# Fitting a nanobody to holo-[acyl-carrier-protein] synthase

The surface this nanobody covers on holo-[acyl-carrier-protein] synthase spans helices, neighbouring strands and a short loop, mixing hydrophobic side chains with charged ones. All structures and binding effects here are computed, and would take experiments to confirm.

Target sequence: MITGIGIDITELDRVEKHVDDDVFIRRVLTPEERECFSSLSRKRKVEFLAGRFSAKEAYAKARGTGIGADVSFQDVTVLNDPEGRPFLKKTDIQNERVHLSITHTDRSAAAFCVIESLSC

Starting nanobody: EVQLVESGGGLVQPGRSLTLSCAASGFTFSINVMTWYRQAPGKQRELVAFIFKRVTDYADSVKGRFTISRDNAKNSIYLQMNSLRPEDTALYYCAASRFGGYSTVEGKRYWGQGTQVTVSS

In silico complex, binder last:
Amino acid sequence: MITGIGIDITELDRVEKHVDDDVFIRRVLTPEERECFSSLSRKRKVEFLAGRFSAKEAYAKARGTGIGADVSFQDVTVLNDPEGRPFLKKTDIQNERVHLSITHTDRSAAAFCVIESLSC
Amino acid sequence: EVQLVESGGGLVQPGRSLTLSCAASGFTFSINVMTWYRQAPGKQRELVAFIFKRVTDYADSVKGRFTISRDNAKNSIYLQMNSLRPEDTALYYCAASRFGGYSTVEGKRYWGQGTQVTVSS
Repeated sequence: MITGIGIDITELDRVEKHVDDDVFIRRVLTPEERECFSSLSRKRKVEFLAGRFSAKEAYAKARGTGIGADVSFQDVTVLNDPEGRPFLKKTDIQNERVHLSITHTDRSAAAFCVIESLSC
Repeated sequence: EVQLVESGGGLVQPGRSLTLSCAASGFTFSINVMTWYRQAPGKQRELVAFIFKRVTDYADSVKGRFTISRDNAKNSIYLQMNSLRPEDTALYYCAASRFGGYSTVEGKRYWGQGTQVTVSS
């Protein structure tokens, strides 16, 4: 049963202002995500940061809370498997599955999140 | 040219442990994601674990029992398999690729030939 849906769009130009801002990066990206981020070219860094930002916003919307003072970017890690699929690593909620899709154009990144309850 | 050679497979009893190795040669700086896969007869290939720098993750079916690790000095990765079950019986093989960021692994994926693990009493 689907219990939540969220979508978010982020402009790359806005994120590019922060791609060298260590305070912003440490707030938005978890340690594991920063490992991935540091290995990328500048263009890929902007896309990555925007995509993760959008993914975390979409997840928070799907939860019904949004990102704010009480919801931390550090509570959510978004990785890609070796097939390139995004997934959410932090799962302290039993019997739920989170589905993510992330895409970008030359100017925007977008993410879509569906939360599914697996309990009867 | 990237070459991957797996070793350490064998026949073991349920509940026992094995360590698989994958020795890599010809690696360039850009080939930095290492993955263990397995395929049982008549089944689809299944991702078991991957490692990229200090980032690791596992299939749900092996979490808590299997551990992937990397030794950069030996240019090798390992899969420590504990509490083995008959359903872990499969051909295990490693793969290497370039980390591509989100949505896509970039470039060619390189494969080893595999090492057989059989868990049976």

Numbering runs sequentially along each chain, without an antibody scheme. Each variant mutates the baseline, the best nanobody so far.

## The CDR3 loop and the CDR2 face

Problem: Binder Tyr102 rests against target Glu47, Phe48, Ile102 and His104, while binder Thr104 grazes target Gly84. What does Tyr102→Phe/Thr104→Ser do?

Solution: The pair is predicted to be harmless, and the baseline stays. Phe102 keeps those partners, adds target Gly51 and makes a backbone hydrogen bond with target Asn80, so the tyrosine hydroxyl seems dispensable.

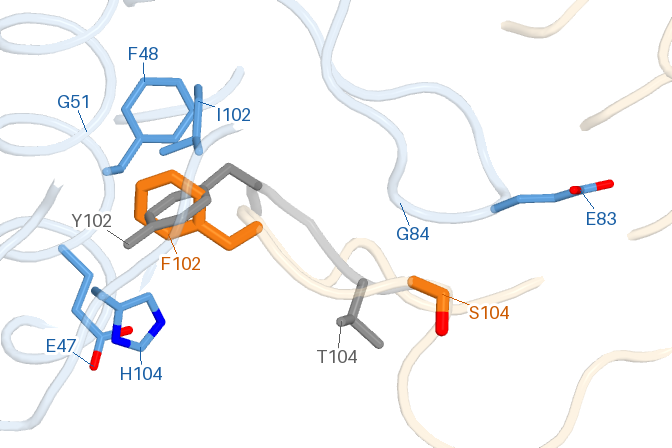
Tyr102→Phe/Thr104→Ser, with old side chains gray, new ones orange, and target residues including Phe48, Gly84 and His104 blue. Dashes in these pictures mark polar contacts in a single prediction; only those that persist from model to model count as bonds in the text.

Problem: Binder Phe52 contacts target Cys36, and binder Arg54 forms a salt bridge with target Glu35. How does Phe52→Thr/Arg54→Tyr fare?

Solution: This variant is a poorer predicted binder and cannot be placed reliably. Losing the ring, the charge pair or both may be responsible.

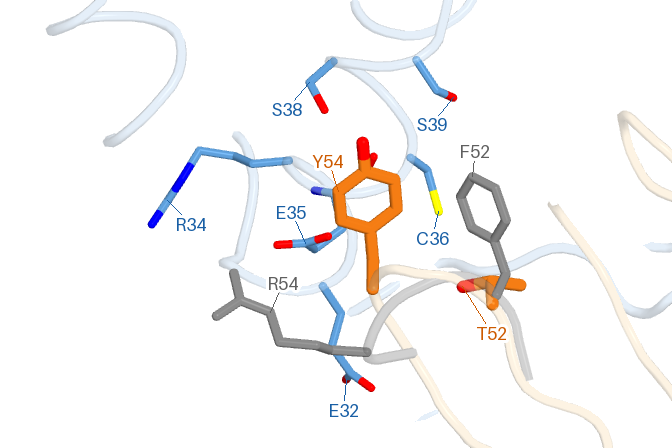
Phe52→Thr/Arg54→Tyr laid onto the baseline pose, near target Glu35 and Cys36.

Problem: Binder Phe50 covers target Pro82 and Phe87, and binder Val55 meets target Glu32, Glu35 and Leu79. What if both change along with the CDR3 tyrosine, in Phe50→Leu/Val55→Thr/Tyr102→Met?

Solution: Predicted binding weakens, and the pose is uncertain. Removing rings and making valine polar plausibly erodes hydrophobic packing.

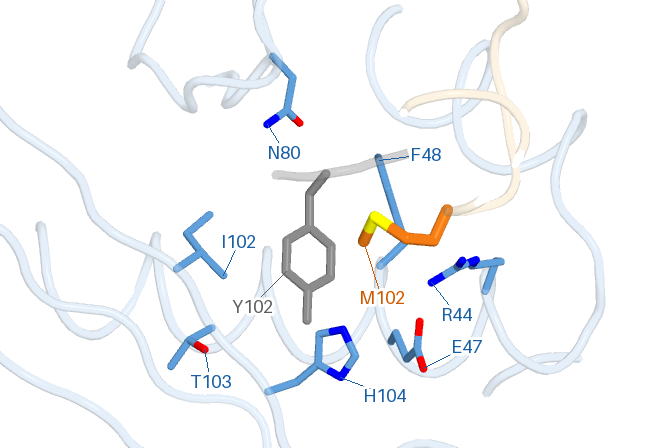
Tyr102→Met overlaid on the baseline pose, beside target Glu47, Phe48 and His104.

Problem: Binder Thr104 skims target Gly84, and binder Glu106 pairs with target Arg44. What follows from Thr104→Ser/Glu106→Arg?

Solution: Predicted binding is about the same, leaving the baseline in place. Neither new residue holds a steady contact, suggesting that this salt bridge contributes little.

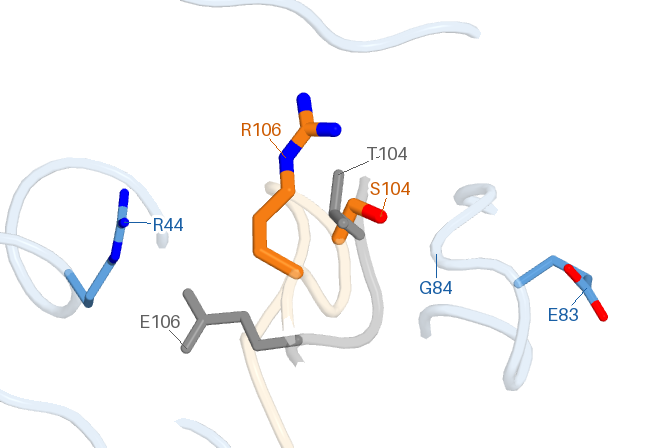
Thr104→Ser/Glu106→Arg with target Arg44, Glu83 and Gly84.

Problem: Phe99→Arg/Tyr102→Val/Arg109→Trp replaces a ring on target Cys36 and Leu40, the tyrosine beside target Phe48, and an arginine bonding to target Glu83 and the Pro82 backbone. What happens?

Solution: The combination is predicted to be harmful, and no dependable pose emerges. Lost aromatic packing and lost charge pairing could each contribute.

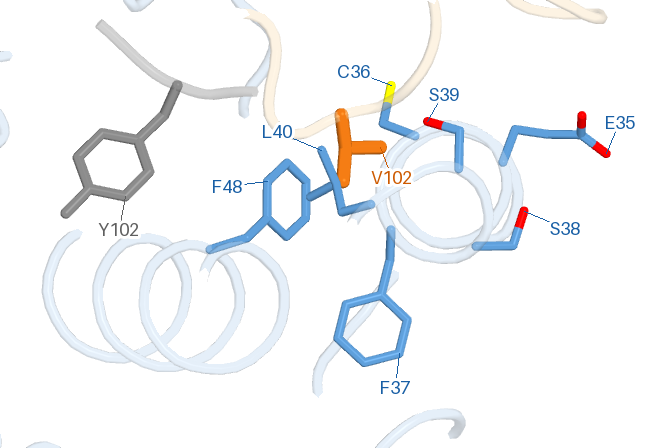
Tyr102→Val superimposed on the baseline pose, with target Cys36, Leu40 and Phe48.

Problem: Binder Gly101 lightly touches target Leu40, Phe48 and Asn80, while binder Glu106 bridges to target Arg44. What about Gly101→Arg/Glu106→Asp?

Solution: The variant is predicted to bind more weakly, with its placement unresolved. Since position 106 tolerates even a charge reversal, crowding by Arg101 is the likelier cause.

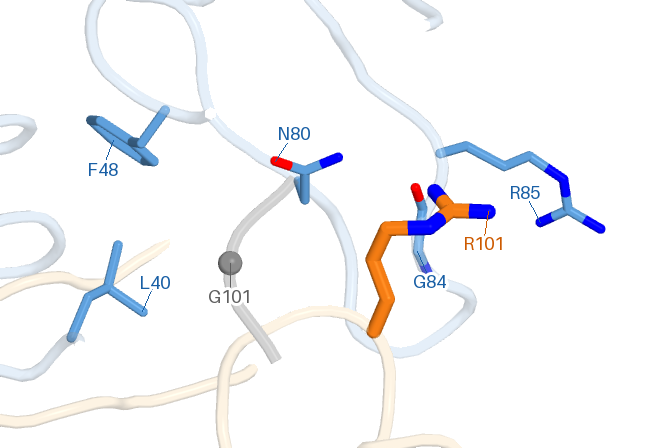
Gly101→Arg laid onto the baseline pose, among target Leu40, Phe48 and Asn80.

Problem: Binder Phe50 lies on target Pro82 and Phe87, and binder Arg109 bonds to target Pro82 and Glu83. How does Phe50→Ile/Arg109→Trp compare?

Solution: It is a poorer predicted binder, lacking a trustworthy pose. Either mutation might loosen the hold on this target loop.

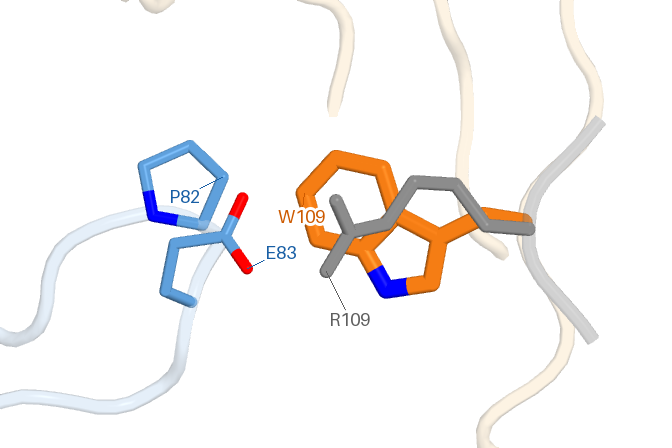
Arg109→Trp overlaid on the baseline pose, by target Pro82 and Glu83.

Problem: Binder Gly100 has no stable contact, Gly101 brushes target Leu40, Phe48 and Asn80, and binder Tyr102 spans the target's Phe48 and His104 patch. What does Gly100→Leu/Gly101→Pro/Tyr102→Phe do?

Solution: It is predicted to bind far more tightly and becomes the baseline. Phe102 now lies against target Leu40, Arg44, Glu47 and Phe48, while binder Leu100 and Pro101 make only light contact. The binder gives up its Tyr37 hydrogen bond to target Glu83 and its Glu106 salt bridge, leaving Glu106 near that like-charged target glutamate.

The contacts hardly explain so large a gain. Replacing flexible glycines may preshape CDR3, lowering the cost of ordering it on binding.

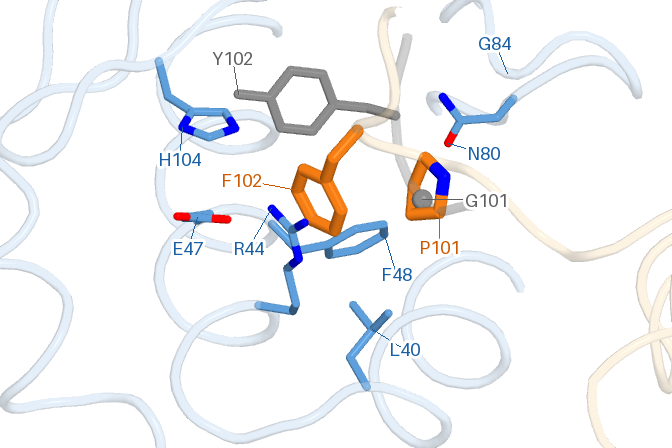
Gly101→Pro/Tyr102→Phe near target Leu40, Arg44 and Phe48, with the old binder laid onto the new pose.

## Around target Pro82 and Glu35

Problem: Binder Thr35 sits against target Pro82, and binder Arg54 both packs and pairs with target Glu35. What comes of Thr35→Phe/Arg54→Tyr?

Solution: The result is a far poorer predicted binder with no clear placement. A ring may be too bulky at position 35, and tyrosine cannot replace the salt bridge.

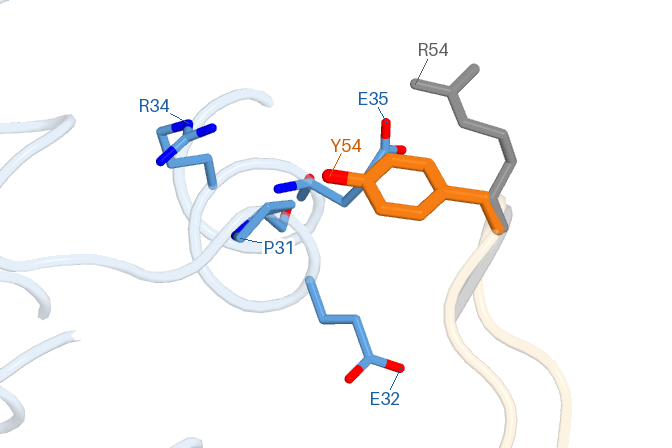
Arg54→Tyr superimposed on the baseline pose, near target Glu32 and Glu35.

Problem: Phe50→Leu/Arg54→Tyr/Asp57→Pro alters the ring on target Asp81, Pro82 and Phe87, the partner of target Glu35, and an aspartate against target Phe87. What is the effect?

Solution: These mutations are predicted to be very harmful, leaving the pose undetermined. Besides the missing ring and charge pair, proline might distort the CDR2 backbone.

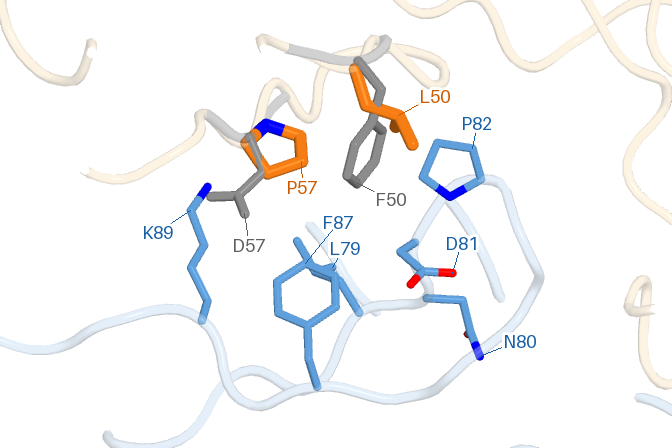
Phe50→Leu/Asp57→Pro laid onto the baseline pose, with target Pro82 and Phe87.

Problem: Binder Arg54 pairs with target Glu35, and binder Phe102 nestles among target Leu40, Arg44, Glu47 and Phe48. How does Arg54→Leu/Phe102→Ala perform?

Solution: It is predicted to bind far more weakly. Both replacements only graze the target, and binder Val55 leaves target Glu35, although binder Pro101 gains packing on target Leu40. Losses at either site could explain the drop.

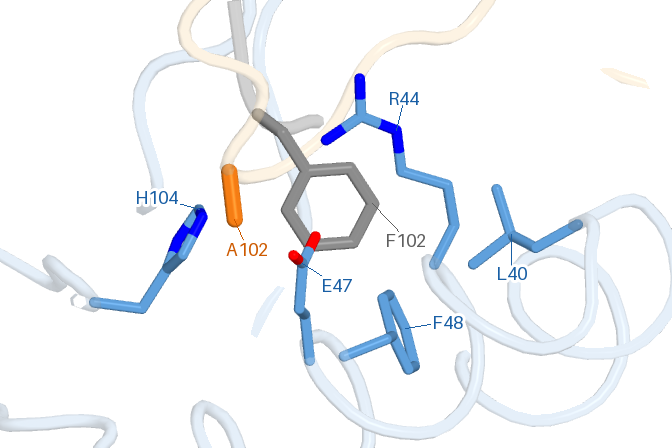
Phe102→Ala with target Leu40, Arg44, Glu47 and Phe48.

## Along target Glu83 to Phe87

Problem: Binder Ser97 just reaches target Pro82, and binder Ser103 has no lasting contact. What does Ser97→Arg/Ser103→Pro bring?

Solution: This is a better predicted binder and is carried forward. Arg97 forms a salt bridge with target Glu83, and binder Pro103 lies along target Gly84, Arg85 and Pro86. Binder Phe99, Leu100 and Pro101 gain packing on target Asn80, Glu83 and Leu40 respectively, while binder Phe102 lets go of target Leu40 and Phe48. Binder Glu106 no longer sits near target Glu83. Better charge matching and a stiffer loop may both help.

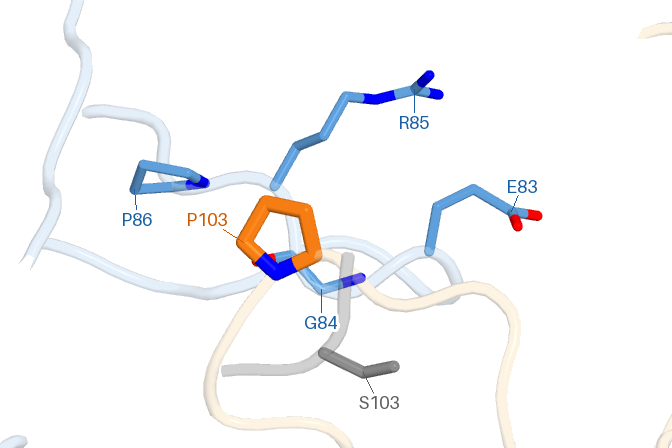
Ser103→Pro beside target Gly84, Arg85 and Pro86.

Problem: Binder Val33 leans on target Pro82, and binder Asp57 on target Phe87. Where does Val33→Thr/Asp57→His lead?

Solution: The pair is predicted to be helpful and joins the baseline. His57 still meets target Phe87, while Thr33 only brushes target Pro82. Binder Thr56 loses a backbone hydrogen bond with target Lys89, and binder Phe99 leaves target Asn80. Histidine may suit an aromatic neighbour better, but the contacts offer no clear explanation.

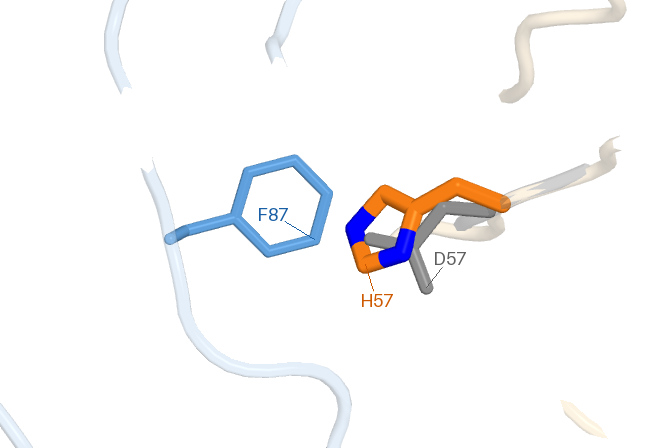
Asp57→His beside target Phe87.

## Between the target's helices and its loop

Problem: Binder Phe99 covers target Cys36 and Leu40, and binder Leu100 rests on target Glu83. What happens with Phe99→Ser/Leu100→Ser?

Solution: Predicted binding is far weaker. Ser99 holds no steady contact, Ser100 makes only faint ones, and binder Pro103 loses target Arg85. Extra packing by binder Pro101 and Phe102 apparently cannot offset the missing hydrophobic bulk.

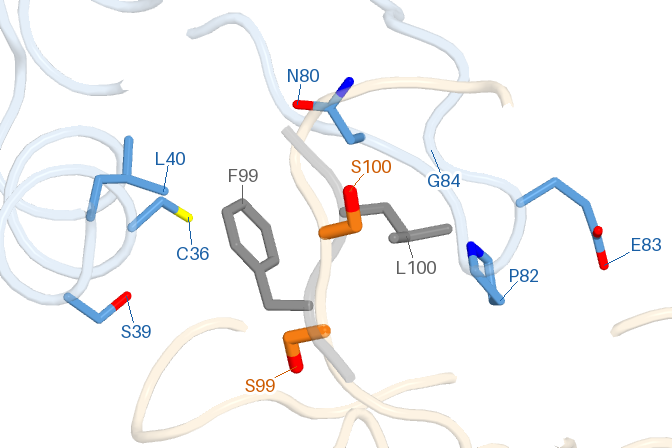
Phe99→Ser/Leu100→Ser with target Cys36, Leu40 and Glu83.

Problem: Binder Phe50 contacts target Asp81, Pro82 and Phe87, and binder Phe52 contacts target Cys36. How about Phe50→Arg/Phe52→Val?

Solution: This far poorer predicted binder has no reliable pose. Every variant replacing either ring fares worse, suggesting that aromatic packing matters here, though neither is changed alone.

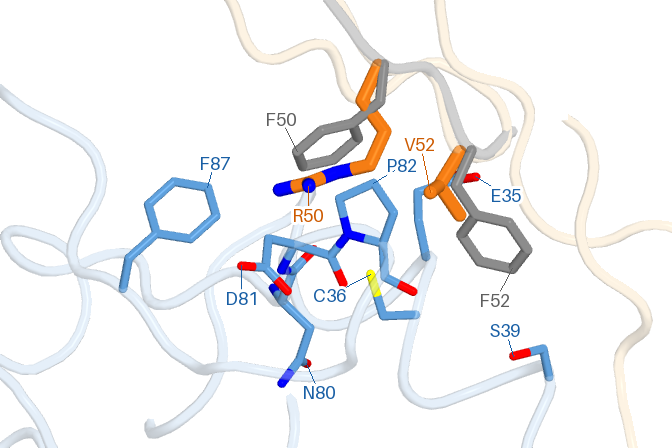
Phe50→Arg/Phe52→Val overlaid on the baseline pose, near target Cys36, Pro82 and Phe87.

Problem: Binder Thr33 grazes target Pro82, and binder Phe102 lies against target Arg44. What does Thr33→Tyr/Phe102→Leu do?

Solution: The pair is predicted to be very harmful. Tyr33 packs along target Asn80 to Pro82 and hydrogen bonds to the Asn80 backbone, while binder Leu102 shifts to target His104. Binder Leu100 loses target Glu83, and the salt bridge from binder Asp60 to target Lys90 breaks. The new contacts may come at the expense of the wider fit.

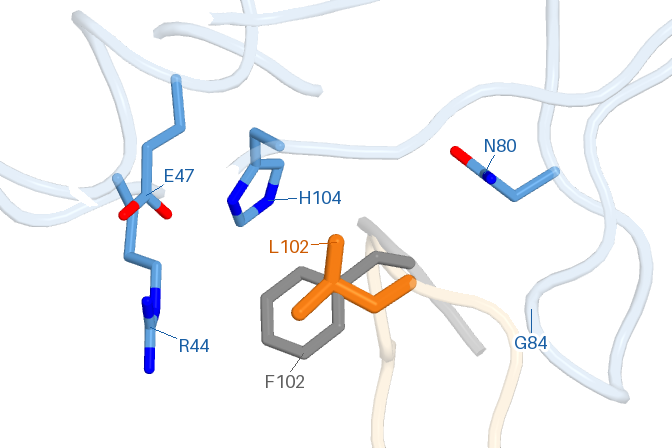
Phe102→Leu with target Arg44, Glu47 and His104.

## The whole interface

The best design, a far better predicted binder than the start, carries Val33→Thr/Asp57→His/Ser97→Arg/Gly100→Leu/Gly101→Pro/Tyr102→Phe/Ser103→Pro. Its interface is modelled with confidence.

Final nanobody: EVQLVESGGGLVQPGRSLTLSCAASGFTFSINTMTWYRQAPGKQRELVAFIFKRVTHYADSVKGRFTISRDNAKNSIYLQMNSLRPEDTALYYCAARRFLPFPTVEGKRYWGQGTQVTVSS

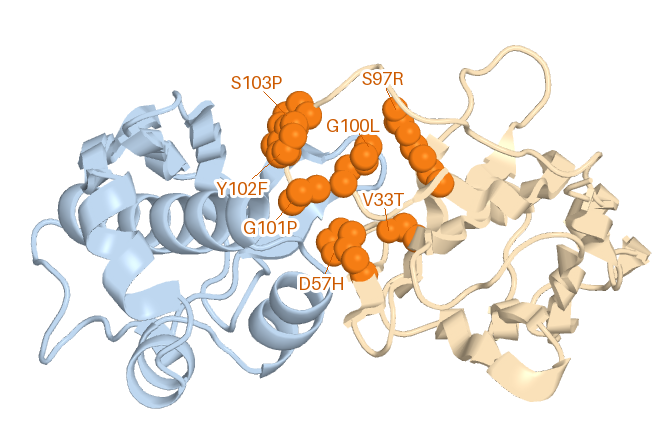
The final complex, with the target pale blue, the binder pale orange and mutated side chains as orange spheres.

Because the mutations come in groups, individual roles are inferred. The predictions favor aromatic rings at binder positions 50, 52, 99 and 102, covering target Pro82, Phe87, Cys36, Leu40 and Arg44. They favor arginines at binder 97 and 109 facing target Glu83, and a CDR3 shaped by Leu100, Pro101 and Pro103. Binder Val55 and Arg54 are worth keeping near acidic target Glu35, while His57 suits target Phe87 and positions 104 and 106 look more forgiving.

The predictions argue against bulky rings at binder 33 and 35, arginine at 101, and stripping hydrophobic side chains from CDR2 or CDR3.